# Variants of a minibinder against a PadR family regulator

Target, a PadR family transcriptional regulator from the Terrabacteria group: MDKPHYIGTLSPEMALLGLLYRAPAHGYDLHRKVAADLGQVWHLSQSQAYAILKRLEKRGDISGEEIPQEKLPPRLLLKMTGQGRARFLGWLETPSGGSTRAIRMEFVTRLYFIQMYFPEKTAAAFNAQKEEARKHIQRLQATLSALPDDQIHNRMSLELRLGQLETTLSWLDDWDRKIGTSK

Starting minibinder, 70 residues: HLKMYQVFDVAFNNPELEALLEELVAADDAHRAANGDEDGKNADLSEDDFTPEMKAIFQRMKSMVIEMQQ

In silico complex, binder last:
Amino acid sequence: MDKPHYIGTLSPEMALLGLLYRAPAHGYDLHRKVAADLGQVWHLSQSQAYAILKRLEKRGDISGEEIPQEKLPPRLLLKMTGQGRARFLGWLETPSGGSTRAIRMEFVTRLYFIQMYFPEKTAAAFNAQKEEARKHIQRLQATLSALPDDQIHNRMSLELRLGQLETTLSWLDDWDRKIGTSK
Amino acid sequence: HLKMYQVFDVAFNNPELEALLEELVAADDAHRAANGDEDGKNADLSEDDFTPEMKAIFQRMKSMVIEMQQ
Repeated sequence: MDKPHYIGTLSPEMALLGLLYRAPAHGYDLHRKVAADLGQVWHLSQSQAYAILKRLEKRGDISGEEIPQEKLPPRLLLKMTGQGRARFLGWLETPSGGSTRAIRMEFVTRLYFIQMYFPEKTAAAFNAQKEEARKHIQRLQATLSALPDDQIHNRMSLELRLGQLETTLSWLDDWDRKIGTSK
Repeated sequence: HLKMYQVFDVAFNNPELEALLEELVAADDAHRAANGDEDGKNADLSEDDFTPEMKAIFQRMKSMVIEMQQ
């Protein structure tokens, strides 16, 4: 009965799965790629990467083939299955929720793969994520406007949350322009 | 001379090696924290940077991998 997983469980699972979209790879190399390219987004250890990859394999999103090593036990070469491909592509099309943390972590990861595999979809990805952020800002503004003037601590909390999300939207706008201008 | 990828990828399906890899990662995390590097948890492991404890753990992993093939 772990309800927090339904509301905002953030995981580097899609970072590992998505690296297999174009070609098979070994778990060691997958972790190195995530650490190099997304290390400021995900704090993922080598052992945590293997644990996630085992869960993906058990679920049927990836499969493994043993590759011989000279005088050593085999290494597992991992590849995305048809199920894993469908799950990854569906995730790519779904904007992150409106929280600053989800945008900072999941959207950045989603954008990483969109630019790698589907760069023509970059503008649409930014537009979808900005719309989710705008909806959340509107909800927070309405809540703040409805608070009685003497609700000081609630106002402090809501104003901080609103300011963080407004900054996040501005950051999305800035990067949308930067990436669009460069390409 | 065994490279990390030759040893670590074996841990994927070997519970004893997996446990040692977890110890190695924990030792690296503790060392980085003791030196004020709170953002280094997911950094690539580099054998050149191993503490004596980490070297000992990795040597145990290498020995196990070699024994599996003998």

The site on the target combines a helical surface bearing Tyr28, Gln46, Ser47, Tyr50 and Lys54 with a strand bearing Arg75, Leu76 and Leu78. Loops around His43 and Pro73 flank it. All structures and binding effects described here are computed, not measured. Each round edits the incumbent, the best version of the three-helix binder so far.

## 1. D39E and N42A

For D39E with N42A, predicted binding is higher. In the binder's loop, the longer Glu39 reaches target His43, which Asp39 only grazed, while Ala42 largely gives up the packing of Asn42 against target His43 and Leu44. Elsewhere, the binder's Gly40 backbone gains a hydrogen bond to His43, and its Leu24 meets target Ser47. The loop may sit more comfortably, although neither edit can be credited alone. Both are carried forward.

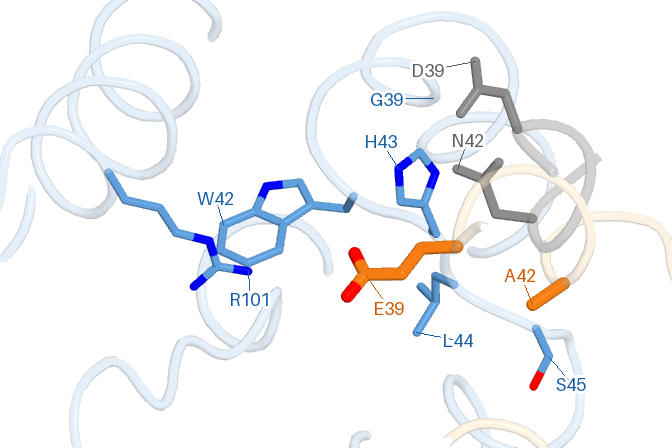
N42A and D39E beside target His43, Leu44 and Ser45, with old side chains gray, new ones orange and target residues blue. Dashes in these pictures mark polar contacts in a single prediction; the text follows the consensus of the predictions, so the two can differ.

## 2. E18D, R32K and Q69I

The complex bearing E18D, R32K and Q69I is likely about as tight as the incumbent's. In helix 2, Asp18 keeps the salt bridge to target Lys58, and Lys32 keeps the hydrogen bond to target Gln48. In helix 3, Ile69 rests on target Pro73 as glutamine did. Preserved charges and contacts probably explain the tolerance. The incumbent stays.

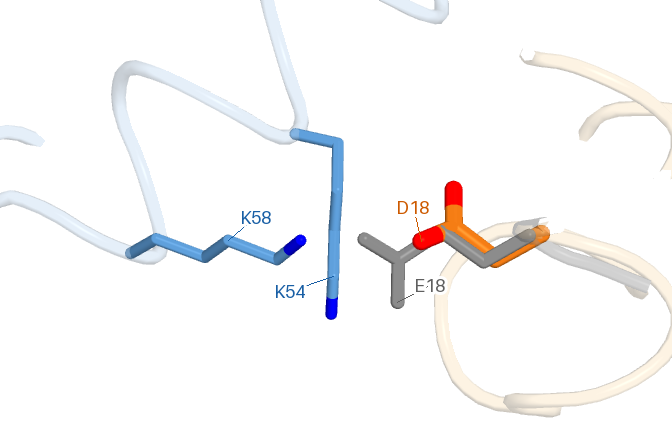
E18D beside target Lys54 and Lys58.

## 3. F12R

Once F12R is in the sequence, affinity is expected to be far lower. Phe12, in helix 1, lies against target Leu53, Lys54, Glu57, Leu76 and Leu78. Arginine forms salt bridges with target Glu57 and Glu66 but loses Leu53, Lys54 and Leu78. Charge pairing apparently cannot replace an aromatic ring in this leucine-rich patch, and the edit is dropped.

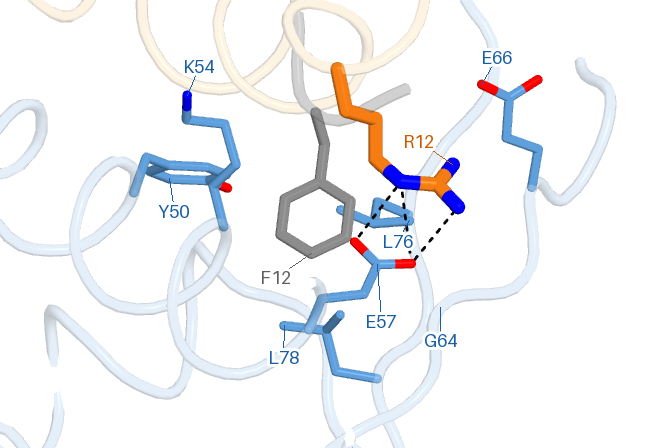
F12R among target Lys54, Glu57, Glu66, Leu76 and Leu78.

## 4. F12M and L21S

For F12M with L21S, modelled binding is far weaker. The edits remove the ring at position 12 and the helix 2 leucine that covers target Ser47 and Tyr50. Lost nonpolar packing is a plausible cause, but the variant cannot be placed reliably on the target, so its contacts are unknown. Neither edit is kept.

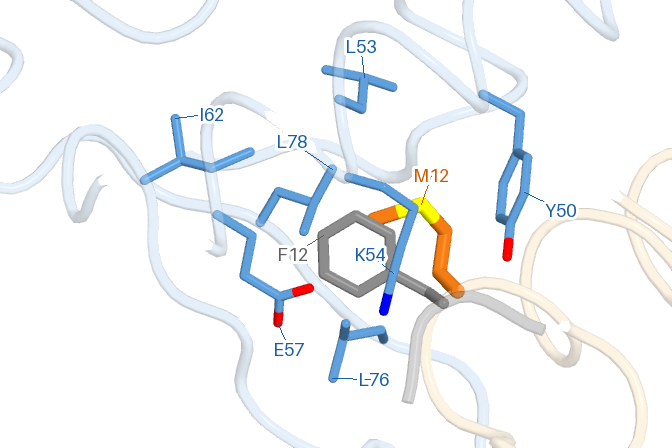
F12M with target Leu53, Lys54, Leu76 and Leu78.

## 5. Y5F, F8Q and A43I

The complex bearing Y5F, F8Q and A43I is likely much looser than the incumbent's. In the incumbent's helix 1, Tyr5 lies against target Tyr28 and Arg75, and Phe8 against target Gln46, Ser47 and Tyr50. Its loop residue Ala43 makes only marginal contact. Losing the Phe8 ring is a reasonable suspect, but no dependable binding geometry emerges and the effects cannot be separated. The incumbent stands.

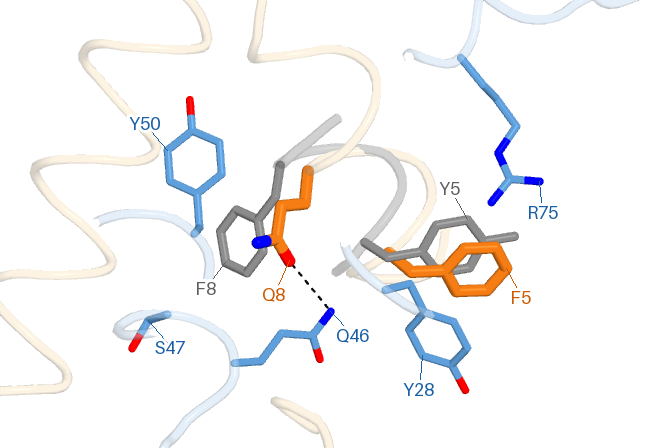
F8Q and Y5F with target Tyr28, Gln46, Ser47, Tyr50 and Arg75.

## 6. N13D

With N13D in place, predicted affinity is essentially unchanged. Asn13, in helix 1, only brushes target Lys54, Glu66 and Leu76. Aspartate brings a like charge near Glu66, which may cost little at the edge of the interface. The edit is not retained.

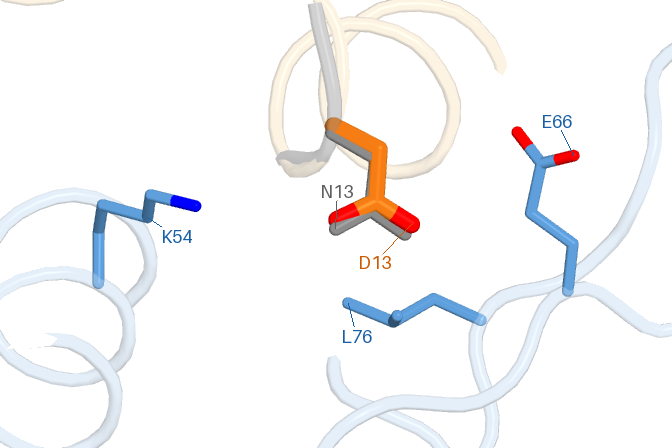
N13D near target Lys54, Glu66 and Leu76.

## 7. Q6M and N13L

For Q6M with N13L, computed binding is much lower. Both helix 1 positions previously made little contact. Now Met6 meets target Leu72, and Leu13 meets target Pro74 and Leu76. However, the binder shifts: its Tyr5 loses a backbone hydrogen bond to target Gln46, and its Phe8 leaves target Ser47. The added nonpolar contacts may favor a poorer overall fit. Both edits are discarded.

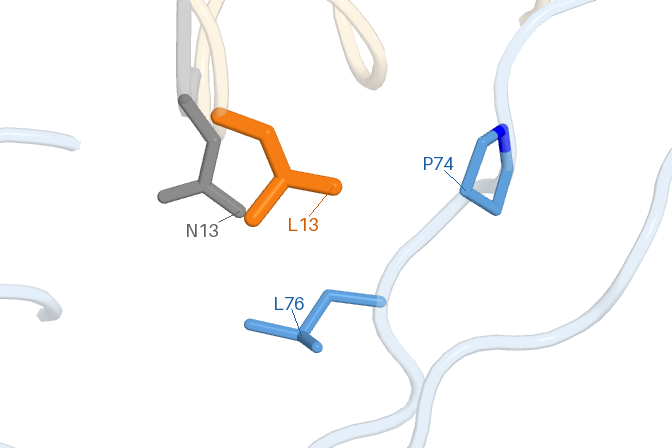
N13L near target Pro74 and Leu76, with the old binder laid onto the new pose.

## 8. V10E and R32L

The binder bearing V10E and R32L likely forms a far looser complex than the incumbent. Val10, in helix 1, skims target Pro73 and Pro74, whereas glutamate contacts Pro73 but approaches the negative charge of target Glu66. Leu32 cannot make the hydrogen bond from Arg32 to target Gln48, and the bond from binder Gly40 to target His43 also disappears. Repulsion and lost hydrogen bonds may both contribute. The incumbent remains.

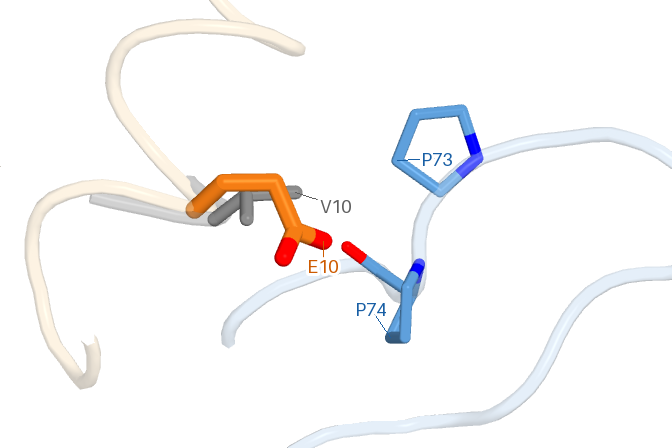
V10E beside target Pro73 and Pro74.

## 9. D9Y

Once D9Y is introduced, expected affinity falls sharply. Asp9, in helix 1, forms a salt bridge with target Arg75 and hydrogen bonds with target Tyr50 and the Leu76 backbone. A bulky, neutral tyrosine probably cannot reproduce this compact network, and the variant has no reliably modelled position on the target. Asp9 stays.

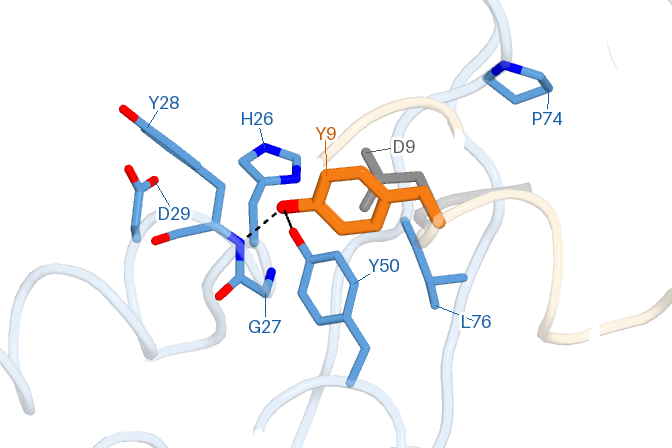
D9Y with target Tyr28, Tyr50, Pro74 and Leu76.

## 10. E18M

For E18M, predicted binding is higher. Methionine gives up the salt bridge to target Lys58 but still lies along target Lys54. A flexible nonpolar chain may suit the hydrocarbon stem of that lysine better than either acid does, though no new contact accounts for the gain. Met18 joins the incumbent.

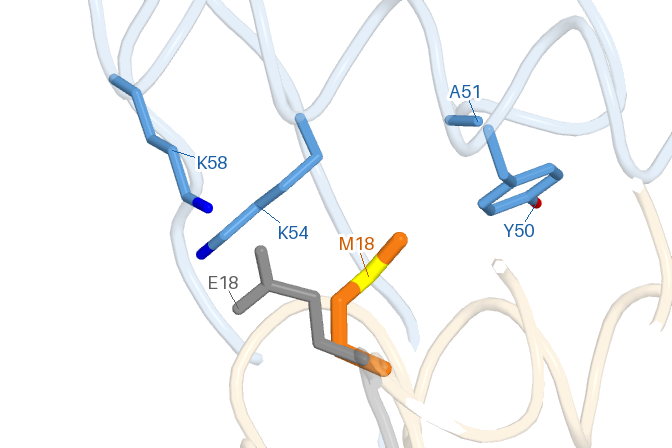
E18M beside target Tyr50, Ala51, Lys54 and Lys58.

## 11. F8E and R32H

The complex bearing F8E and R32H is likely much looser than the incumbent's. Glu8 adds hydrogen bonds to target Gln46 and Ser47, but the ring that lay against target Tyr50 is gone, and binder Leu21 also loses that tyrosine. His32 makes no lasting contact, whereas Arg32 in this incumbent bonds to the backbone of target His43. The new polar contacts seem not to repay these losses, and the pair is dropped.

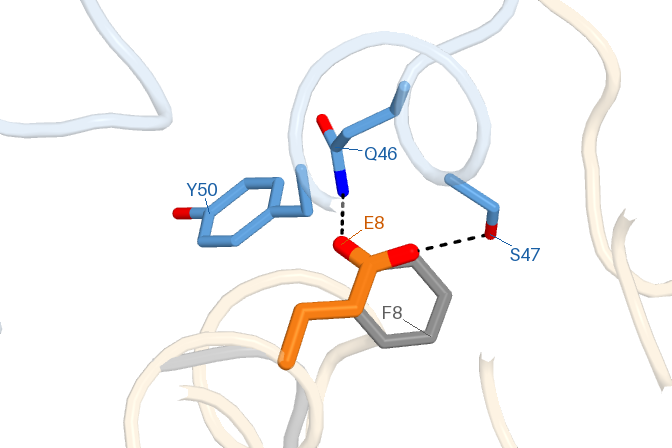
F8E beside target Gln46, Ser47 and Tyr50.

## 12. Q69I

With Q69I alone, modelled affinity holds steady. Both glutamine and isoleucine lean on target Pro73, as in round 2, suggesting that this contact needs no amide group. The incumbent keeps Gln69.

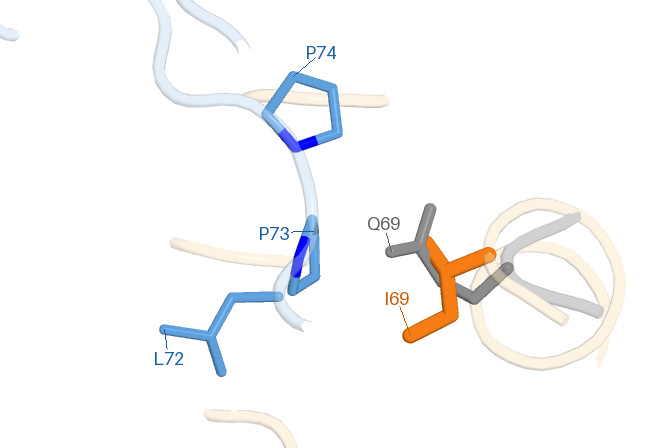
Q69I beside target Leu72, Pro73 and Pro74.

## 13. N13R, M18E and D29N

For N13R, M18E and D29N together, predicted binding is lower. Unlike the peripheral asparagine, Arg13 forms a salt bridge with target Glu57, but it also nears the positive target Lys54. Glu18 regains its bridge to target Lys58, and Asn29 in helix 2 keeps the hydrogen bond to target Gln48. Undoing the edit from round 10 probably explains at least part of the decline. None is kept.

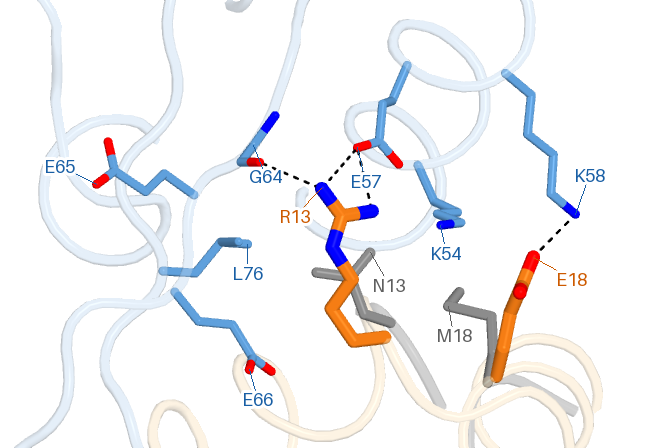
N13R and M18E with target Lys54, Glu57, Lys58 and Glu66.

## 14. D28E, A43Y and D44P

Once D28E, A43Y and D44P are in the sequence, affinity is expected to be higher. In helix 2, Glu28 forms hydrogen bonds to target Ser45 and Ser47, which the shorter aspartate hardly reached. In the binder's loop, Tyr43 engages target His43 and Leu44 less than alanine did, and position 44 remains peripheral. Glutamate's reach or loop stiffening by proline could be responsible, but neither is isolated. All three are carried forward.

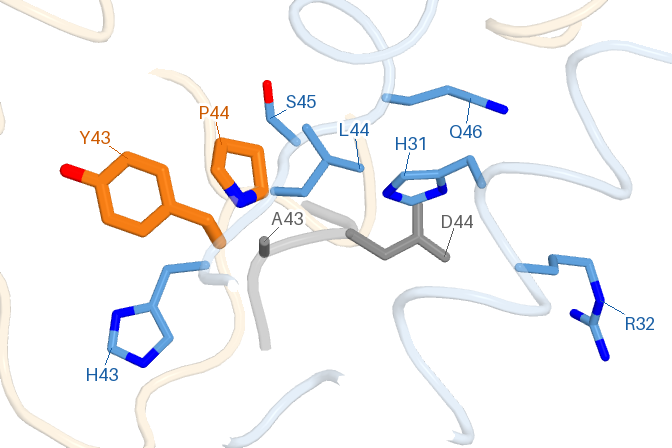
A43Y and D44P near target His43, Leu44, Ser45 and Gln46.

## 15. M4T, L21S and Q69Y

The complex bearing M4T, L21S and Q69Y is likely looser than the incumbent's. Thr4, in helix 1, largely withdraws from target Gln46, while Ser21 loses target Tyr50 and scarcely reaches Ser47. Tyr69 extends from target Pro73 to Pro74, but binder Asp9 loses its bond to the target's Leu76 backbone. The smaller side chains at 4 and 21 plausibly leave the helical surface less well covered. The incumbent is retained.

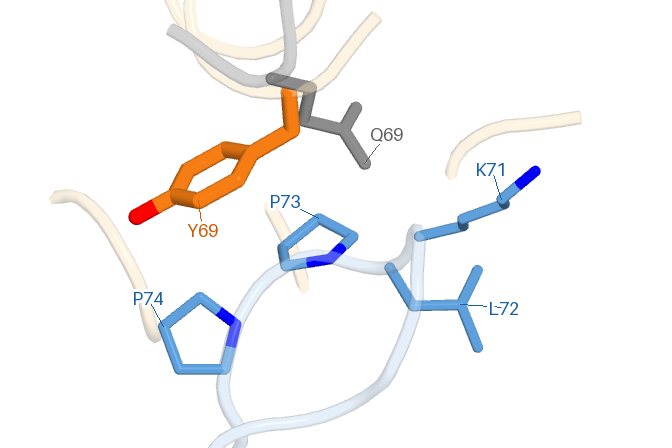
Q69Y beside target Lys71, Leu72, Pro73 and Pro74.

## Resulting design and target preferences

The best design comes from round 14 and carries E18M, D28E, D39E, N42A, A43Y and D44P. It is predicted to bind far better than the start, and its interface is modelled with confidence.

Final sequence: HLKMYQVFDVAFNNPELMALLEELVAAEDAHRAANGDEEGKAYPLSEDDFTPEMKAIFQRMKSMVIEMQQ

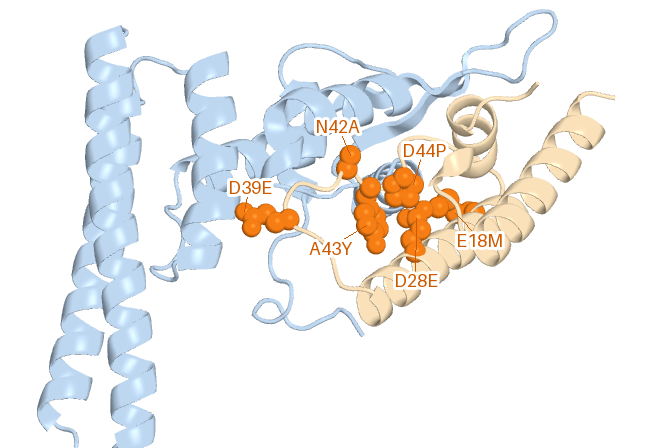
The final complex, with the target pale blue, the binder pale orange and side chains that differ from the start as orange spheres.

The predictions most clearly favor two helix 1 anchors: a compact acid at position 9 for target Tyr50, Arg75 and the Leu76 backbone, and an aromatic ring at 12 for target Leu53, Leu76 and Leu78. They also favor methionine over an acid at 18, beside target Lys54.

Combined edits give less direct support to Phe8 and Leu21 as nonpolar cover for target Ser47 and Tyr50, and to long hydrogen-bonding side chains at 28 and 32 for target Ser45, Ser47 and Gln48. Binder position 69 accepts either glutamine or isoleucine against target Pro73.

The predictions disfavor exchanging the binder's central rings for polar or charged groups, even when new bonds form. Variants that shrink its Leu21, put an acid at 10, or make both 6 and 13 nonpolar also fare worse.